# A helical minibinder on an archaeal Nudix protein

The target, a Nudix hydrolase domain-containing protein from Candidatus Pacearchaeota (possibly just one domain of it): MECKIKESKKISAGLLMYRIISKKLEVFLAHPGGLYYTKRNRGLWGIPKGEIDGQGIFQTAIREFNEETGIKVSEKKEDYIYLGTVKQKSGKIVYAWAFEKDFNGKIKSNTCSVEWPPKSGKKLEIPEVDKAEFFDEEEAREIIIPEQFEFIERLKEKLKI

The starting binder, 63 residues long: GLSLEEQLERVDREMDALIDEGEGDPDLEEMGRVWWEALEAGDYEIAERVMDVAVSAVVWQSR

Predicted structure:
């Protein structure tokens, strides 16, 4: 039986890119790569993000956003709205900053290397994000990782909308 | 013993629980064993399906 007393909490950081279209807030969310997910959207979409790696938390959010989307963004913290943290059901803590930017292109995501079969040394390259889109608030509520919806609520409060 | 179909159903349920409840870690060695068993039985559809679940679980956990 595996030991259940050891818990590893991970910290991730990401960016909530948003736009205002026809007076509506829209938020840019990412869908994870992998063939299992081709039929499922509910609870899978989230802000582009990644685990911290010994650099600053904000710098991690910037780097991971660029790596997962190919979109270049400001490196100046004063250009962002801090949204605080949420805790996902896995125990993962996610830090988020928001910024306003419209985007109509295609993303370019980095890949992760997955060993398959186990202990074989053989690797598959899977994109970390296979698509990303803007959603209005009602759409986002249906498909976002539930705890991350609080980032949208906090963004609305800070924008006074 | 569980049939291959029953083992696939268990793998699918474990993945859904990981996503929906944040419970457990994916058991990649178990999935590898089911994958090998399916290959030995000539059930390539089940083998491919198990691999798809396993790979997706790794991507999910890495984010």
């Amino acid at each position: 039986m595996e030991c259940k007393i050891k818990e590893s909490k991970k910290i991730s950081a990401g960016l909530l890119m948003y736009r205002i279209i026809s007076k509506k807030l829209e938020v840019f969310l990412a869908h994870p790569g992998g063939l299992y997910y081709t039929k499922r959207n509910r609870g899978l979409w989230g802000i582009p993000k990644g685990e911290i790696d010994g650099q600053g938390i904000f710098q991690t959010a910037i780097r991971e956003f660029n790596e997962e989307t190919g979109i270049k963004v400001s490196e100046k913290k004063e250009d962002y709205i801090y949204l605080g943290t949420v805790k996902q059901k896995s125990g993962k803590i996610v830090y988020a900053w928001a910024f306003e930017k419209d985007f109509n292109g295609k993303i370019k995501s980095n890949t992760c290397s997955v060993e398959w079969p186990p202990k074989s040394g053989k690797k598959l390259e899977i994109p970390e994000v296979d698509k990303a889109e803007f959603f209005d608030e009602e759409e986002a509520r249906e498909i976002i990782i539930p705890e991350q919806f609080e980032f949208i609520e906090r963004l609305k409060e800070k924008l006074k909308i | 013993g569980l049939s291959l179909e029953e083992q696939l159903e268990r793998v699918d349920r474990e993945m859904d629980a990981l996503i929906d409840e944040g419970e457990g870690d994916p058991d990649l060695e178990e999935m590898g064993r089911v994958w090998w068993e399916a290959l030995e039985a000539g059930d390539y559809e089940i083998a491919e399906r198990v691999m798809d679940v396993a790979v997706s679980a790794v991507v999910w956990q890495s984010r």

On the target, the site comprised a short helix bearing L35, Y36 and Y37, a neighbouring patch around P32 and L44, and a hydrophobic stretch running from V114 through W116 to I126. Charged side chains, including R40, E68 and K119, lay around these surfaces, and the binder met them with three helices. All structures and outcomes here were computed with a model and remain unverified by measurement.

Each trial mutated the best binder so far, called the parent sequence.

## The W116 loop and nearby strands

Trial 1 combined E29F in helix 2 with A54M in helix 3. E29 had formed a salt bridge with target K119, and A54 had rested against target W116. Once the pair was introduced, the binder was predicted to bind far more weakly. The model could not place it reliably. Phenylalanine cannot supply a countercharge, and methionine may have been too long for the space beside the tryptophan.

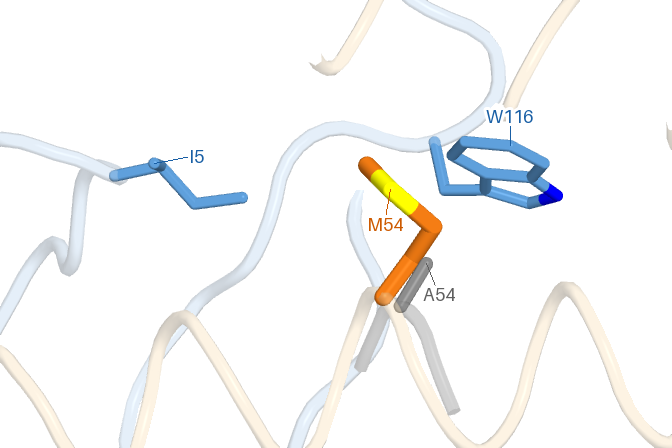
A54M near target I5 and W116, with the old side chain in gray, the new one in orange and target residues in blue. Only one of the repeated predictions is pictured each time, with dashes for its possible hydrogen bonds; a bond that most other predictions lack is treated as absent in the text.

Trial 2 made L28Y, E29T and V53I. Besides the E29 salt bridge, the parent had L28 grazing target W116 and P118, and V53 lying against target Y36. The set appeared highly detrimental to predicted binding. Y28 reached target I5 and I53 stayed on Y36, but T29 found no lasting partner, and binder W60 lost touch with target P32 and I145. Both the missing charge and the looser packing could have contributed.

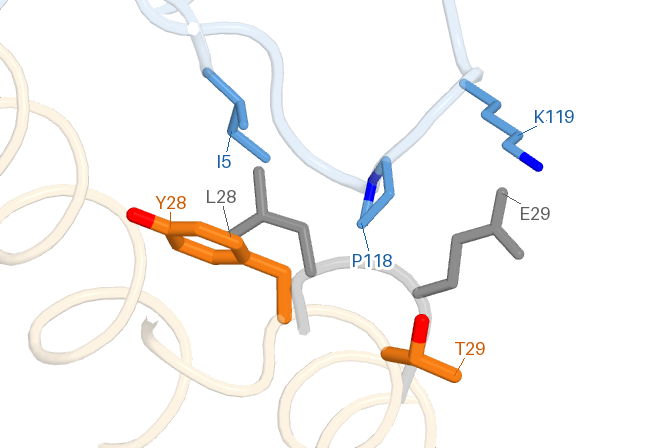
L28Y and E29T with target I5, P118 and K119.

Trial 3 paired V55W with R63K. V55 had sat on target V114 and I126. R63, the last residue, had formed a salt bridge with target E68 and hydrogen-bonded through its backbone to target K49 and K92. Against the parent sequence, the variant likely lost heavily on binding. No dependable pose emerged. Lysine preserved the charge, so the bulky tryptophan was the more obvious suspect, though it was not tested alone.

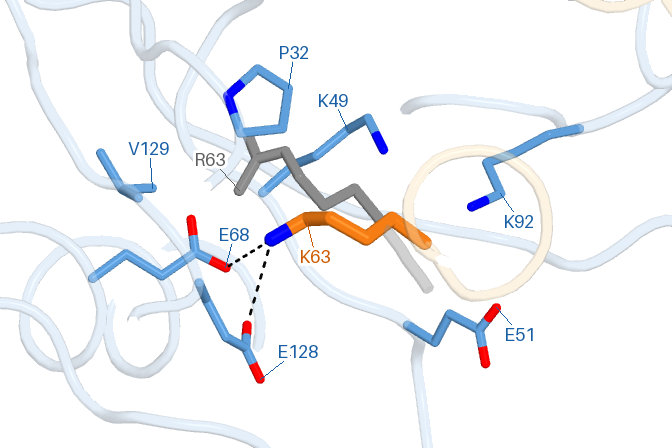
R63K among target residues including K49, E68 and K92.

Trial 4 introduced G32P and V59L. Binder G32, in helix 2, had only brushed target W116 and P118, while V59 had fitted against target G33 and I126. Set against the parent sequence, the variant had far inferior predicted binding, and its position on the target was uncertain. Proline lacks the backbone NH that a helix needs, and leucine may have crowded the close approach to the target's glycine.

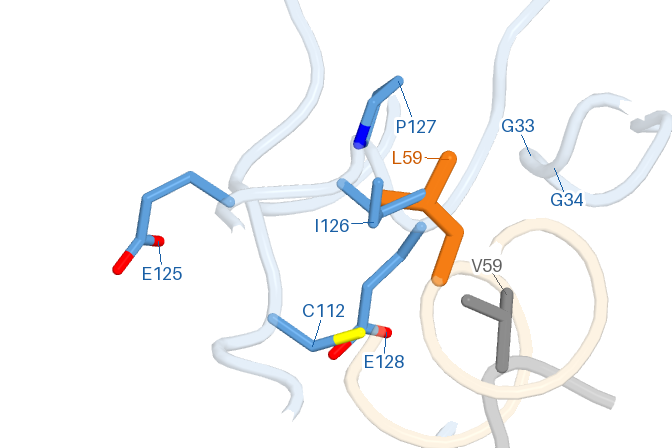
V59L, overlaid on the parent's pose, near target G33, C112 and I126.

## The charged margins

Trial 5 changed helix 1 with M15F and D16S. M15 had lain across target Y36 and Y37, and D16 had hydrogen-bonded to Y36 and paired with target R40. With these mutations, the binder became a much weaker one in the prediction, without a convincing pose. A rigid ring may have fitted the tyrosines less easily than flexible methionine, while serine gave up the negative charge.

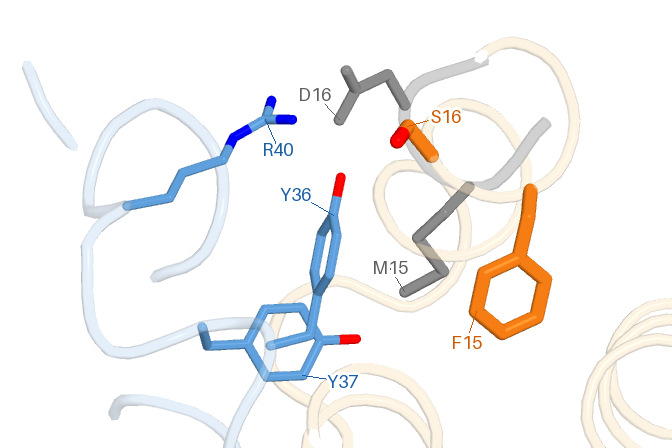
M15F and D16S, overlaid on the parent's pose, beside target Y36, Y37 and R40.

Trial 6 combined D20E, S62H and R63M. D20 had paired with target R40, S62 had skimmed target E51, and R63 had paired with target E68. The combination appeared detrimental to modelled binding. H62 reached target C3 and K4, and M63 lay on target P32 with its backbone bonds intact. However, the salt bridges at positions 20 and 63 both disappeared, and the new contacts apparently did not compensate.

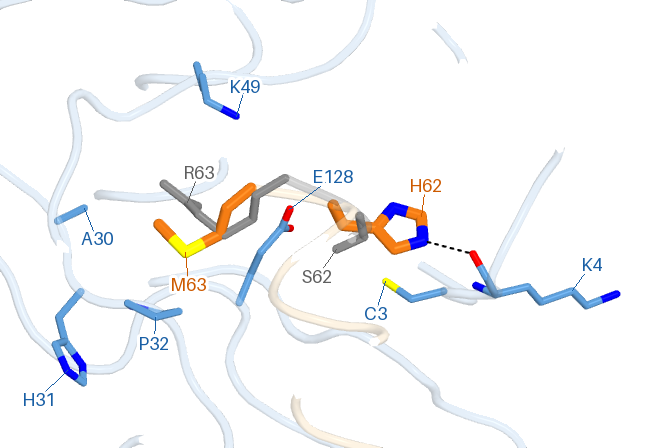
R63M and S62H near target C3, K4, P32 and K49.

Trial 7 made the modest substitutions E29D and A54S, at the residues facing target K119 and W116 respectively. The variant likely lost to the parent sequence on binding. D29 kept the salt bridge and S54 still touched the tryptophan, so the contacts did not explain the decline. Both new residues favor a helix less than those they replaced, which may have mattered.

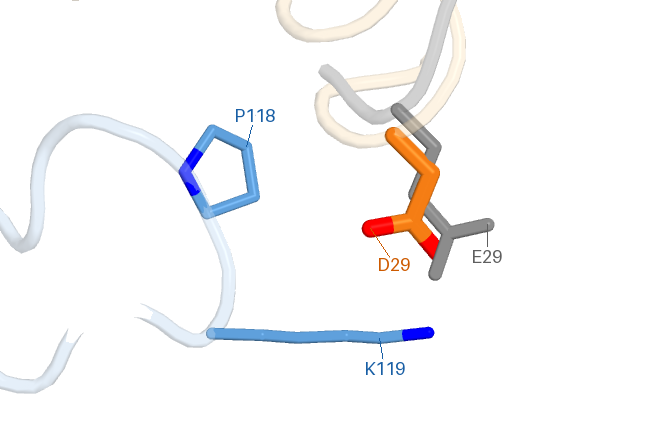
E29D beside target P118 and K119.

Trial 8 brought in E21M and E29L. E21 had made only glancing contact with target K89, whereas E29 was the partner of target K119. Compared with the parent sequence, predicted binding was far inferior, and the model settled on no trustworthy arrangement. Every replacement of E29 had now accompanied a decline, the mildest with aspartate. This suggested that an acid suited the position, although other mutations were always present.

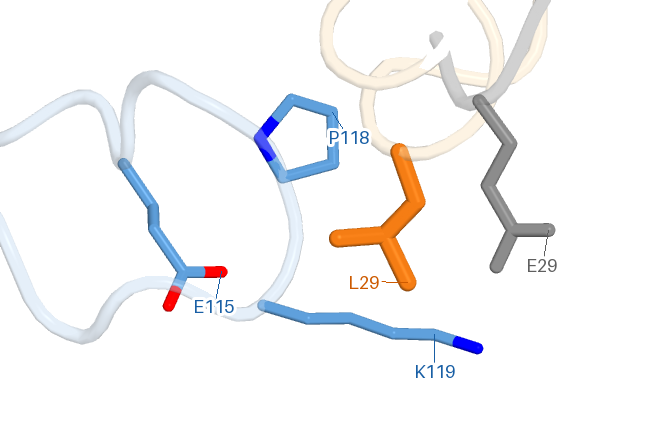
E29L, overlaid on the parent's pose, near target E115, P118 and K119.

Trial 9 comprised G22A, V53D and R63D. Loop residue G22 had lightly touched target K89 and S90, V53 had contacted target Y36, and R63 had faced target E68. Once all three were introduced, the binder was expected to bind far more weakly. It could not be docked with confidence. Plausibly, D63 repelled the target's glutamate, D53 put charge into a nonpolar contact, or alanine restricted the loop.

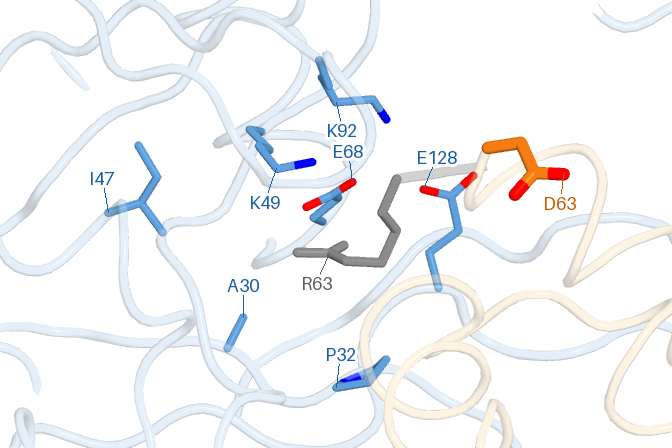
R63D, overlaid on the parent's pose, near target K49, E68 and K92.

## Around the tyrosine helix

Trial 10 paired D12E with E21N, both in helix 1. D12 had scarcely reached target Y36, and E21 had been similarly marginal at target K89. The pair appeared beneficial to predicted binding, and the variant became the parent sequence. E12 now leaned on Y36, while N21 remained peripheral. Binder I19 and D16 gained contact with target Y37, although D16 lost its salt bridge to target R40. Glutamate's extra methylene may have helped seat the helix against the tyrosines.

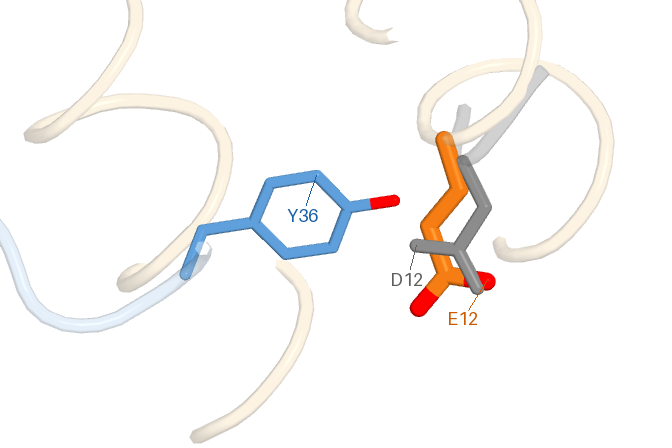
D12E next to target Y36.

Trial 11 made M15S, N21E and V55W. In the new parent, M15 covered target Y36 and Y37, N21 grazed target K89, and V55 rested on target I126. Against that parent, the variant likely lost on binding by a wide margin. W55 spread over target V114, W116, L124 and I126, while S15 hydrogen-bonded to Y37 but no longer covered either ring, and E21 stayed marginal. As in trial 3, the tryptophan may have been too large, despite touching more of the target.

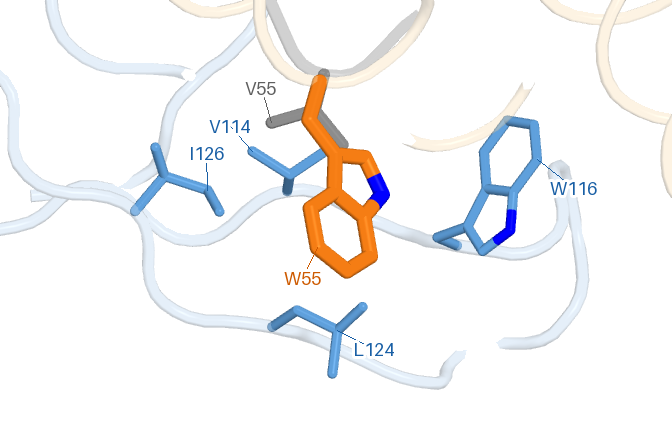
W55, from the V55W mutation, with target V114, W116, L124 and I126.

Trial 12 combined W36H and D52N. Binder W36 had just reached target P117, and D52 had lain against target L35 and Y36. The variant's computed binding was essentially indistinguishable from that of the parent sequence, which was retained. H36 made no persistent contact, and N52 stayed on L35. Neither the large ring at position 36 nor the charge at 52 seemed essential.

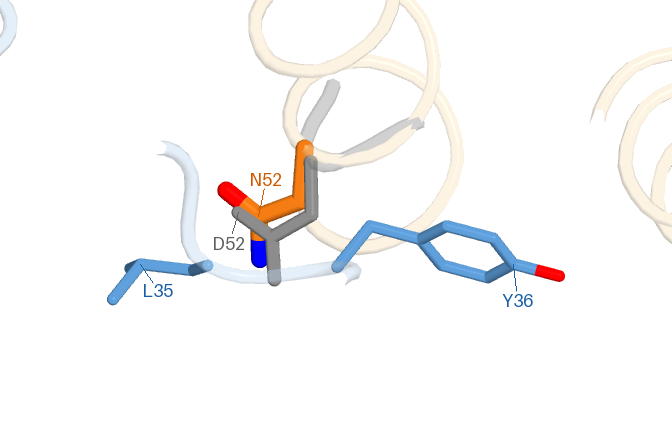
D52N beside target L35 and Y36.

Trial 13 introduced I19V and S56K. I19 had nestled against target Y37 and L44, and the S56 hydroxyl had hydrogen-bonded to the backbone of target L35 and Y36. With this pair in place, the binder became weaker in the model. V19 touched target R40, G43 and L44, and K56 reached the backbone of target P32 and paired with target D130. Binder E12 and M15 meanwhile lost their tyrosine packing, suggesting that the long lysine had displaced helix 1.

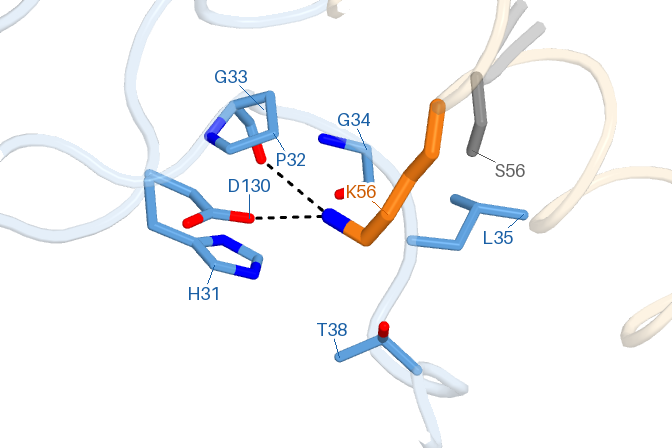
S56K with target P32, L35, T38 and D130.

Trial 14 lengthened two acids through D20E and D52E. D20 had paired with target R40, and D52 had touched target L35 and Y36. The mutations appeared detrimental to predicted binding. E52 kept only L35, and E20 lost the salt bridge, as it had in trial 6. The shorter aspartate probably placed its charge better for the arginine.

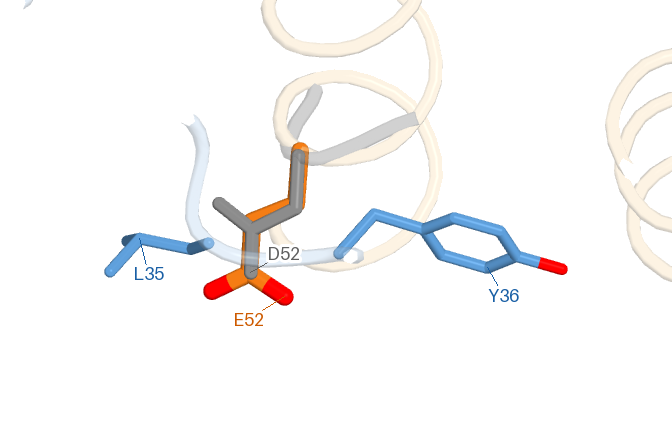
D52E near target L35 and Y36.

Trial 15 made L28F, D52F and S62A. In the parent, L28 lay on target I5 and W116, D52 on target L35 and Y36, and S62 on target C3. The variant likely lost to the parent sequence on binding. F52 reached no new partners, F28 and A62 were left with only faint contacts, and binder V58 and Q61 came away from I5. The added rings may have disturbed the fit along this edge.

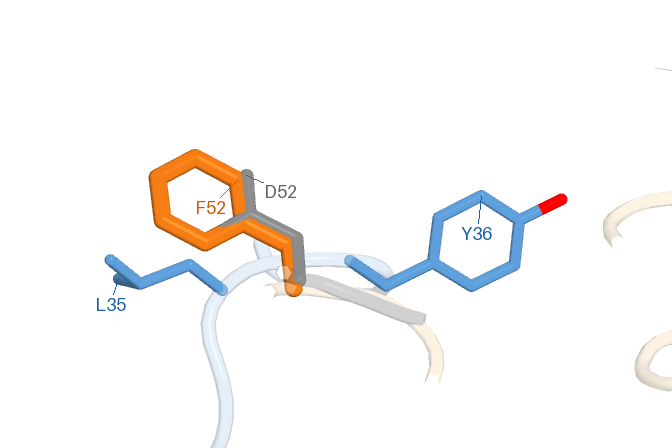
D52F alongside target L35 and Y36.

## The P32 patch and its surroundings

Trial 16 paired L28E with R63Q. L28 had contacted target I5 and W116, while R63 paired with target E68 and bonded through its backbone to target S12, K49 and K92. Set against the parent sequence, the variant showed about the same predicted binding and was not carried forward. E28 lay on target I5 and P118. Q63 kept the backbone bonds and added a hydrogen bond to the backbone of target E128, which may have offset the missing salt bridge.

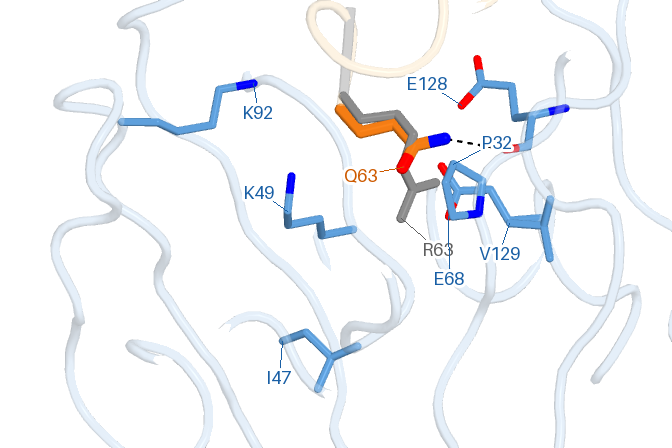
R63Q among target K49, E68, K92 and E128.

Trial 17 combined M15E, M51K and W60F. M15 had covered target Y36 and Y37, M51 had touched target W116, and W60 had occupied the patch formed by target P32, L44 and I145. Once these were introduced, the binder was predicted to be tighter, and all three were kept. E15 retained the tyrosine packing and added a side-chain hydrogen bond to Y37. K51 extended across W116 and target L124, and F60 held the patch while also reaching Y37. Long polar side chains can pack with their stems while leaving their charges exposed, which may have helped, but no mutation could be credited alone.

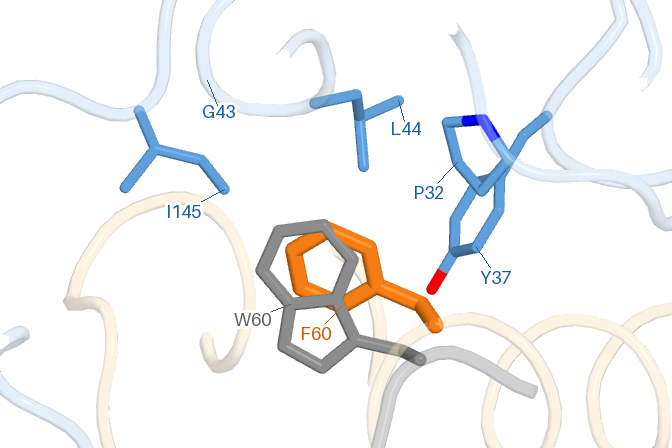
W60F with target P32, Y37, L44 and I145.

## What the target asks of a binder

The best design carried D12E, M15E, E21N, M51K and W60F: GLSLEEQLERVEREEDALIDNGEGDPDLEEMGRVWWEALEAGDYEIAERVKDVAVSAVVFQSR

Its interface was modelled with confidence, and its predicted binding was far better than that of the starting binder.

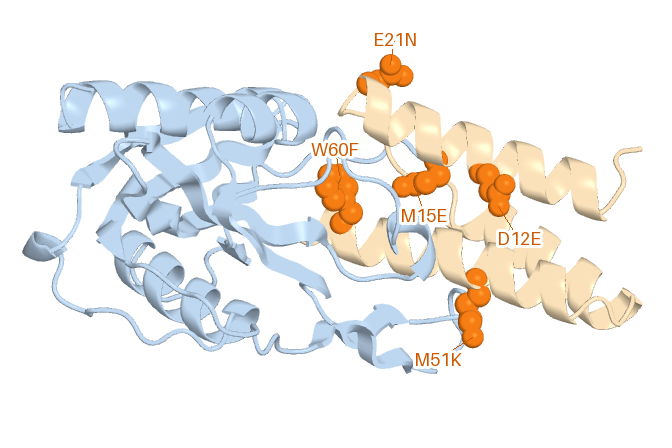
The final complex, with the target in pale blue, the binder in pale orange and the mutated side chains as orange spheres.

The predictions favored a close fit around target Y36 and Y37, with glutamates at binder positions 12 and 15, isoleucine at 19, and a small hydroxyl at 56 to bond with the target's backbone. Along target V114, W116 and I126, they favored compact nonpolar residues (binder A54, V55 and V59) flanked by a long side chain at 51. The target's P32 patch suited an aromatic ring at binder position 60, with phenylalanine in the best design.

At the margins, they favored binder D16 and D20 facing target R40, and E29 facing target K119. Binder position 63 bonded through its backbone and accommodated arginine or glutamine, while 52 accepted aspartate or asparagine.

Since mutations always came in groups, the cautions are inferences. The predictions argued against enlarging binder positions 54, 55, 56 or 59, lengthening D20, removing the acid at 29, placing proline in helix 2, or putting aspartate at 53 or 63.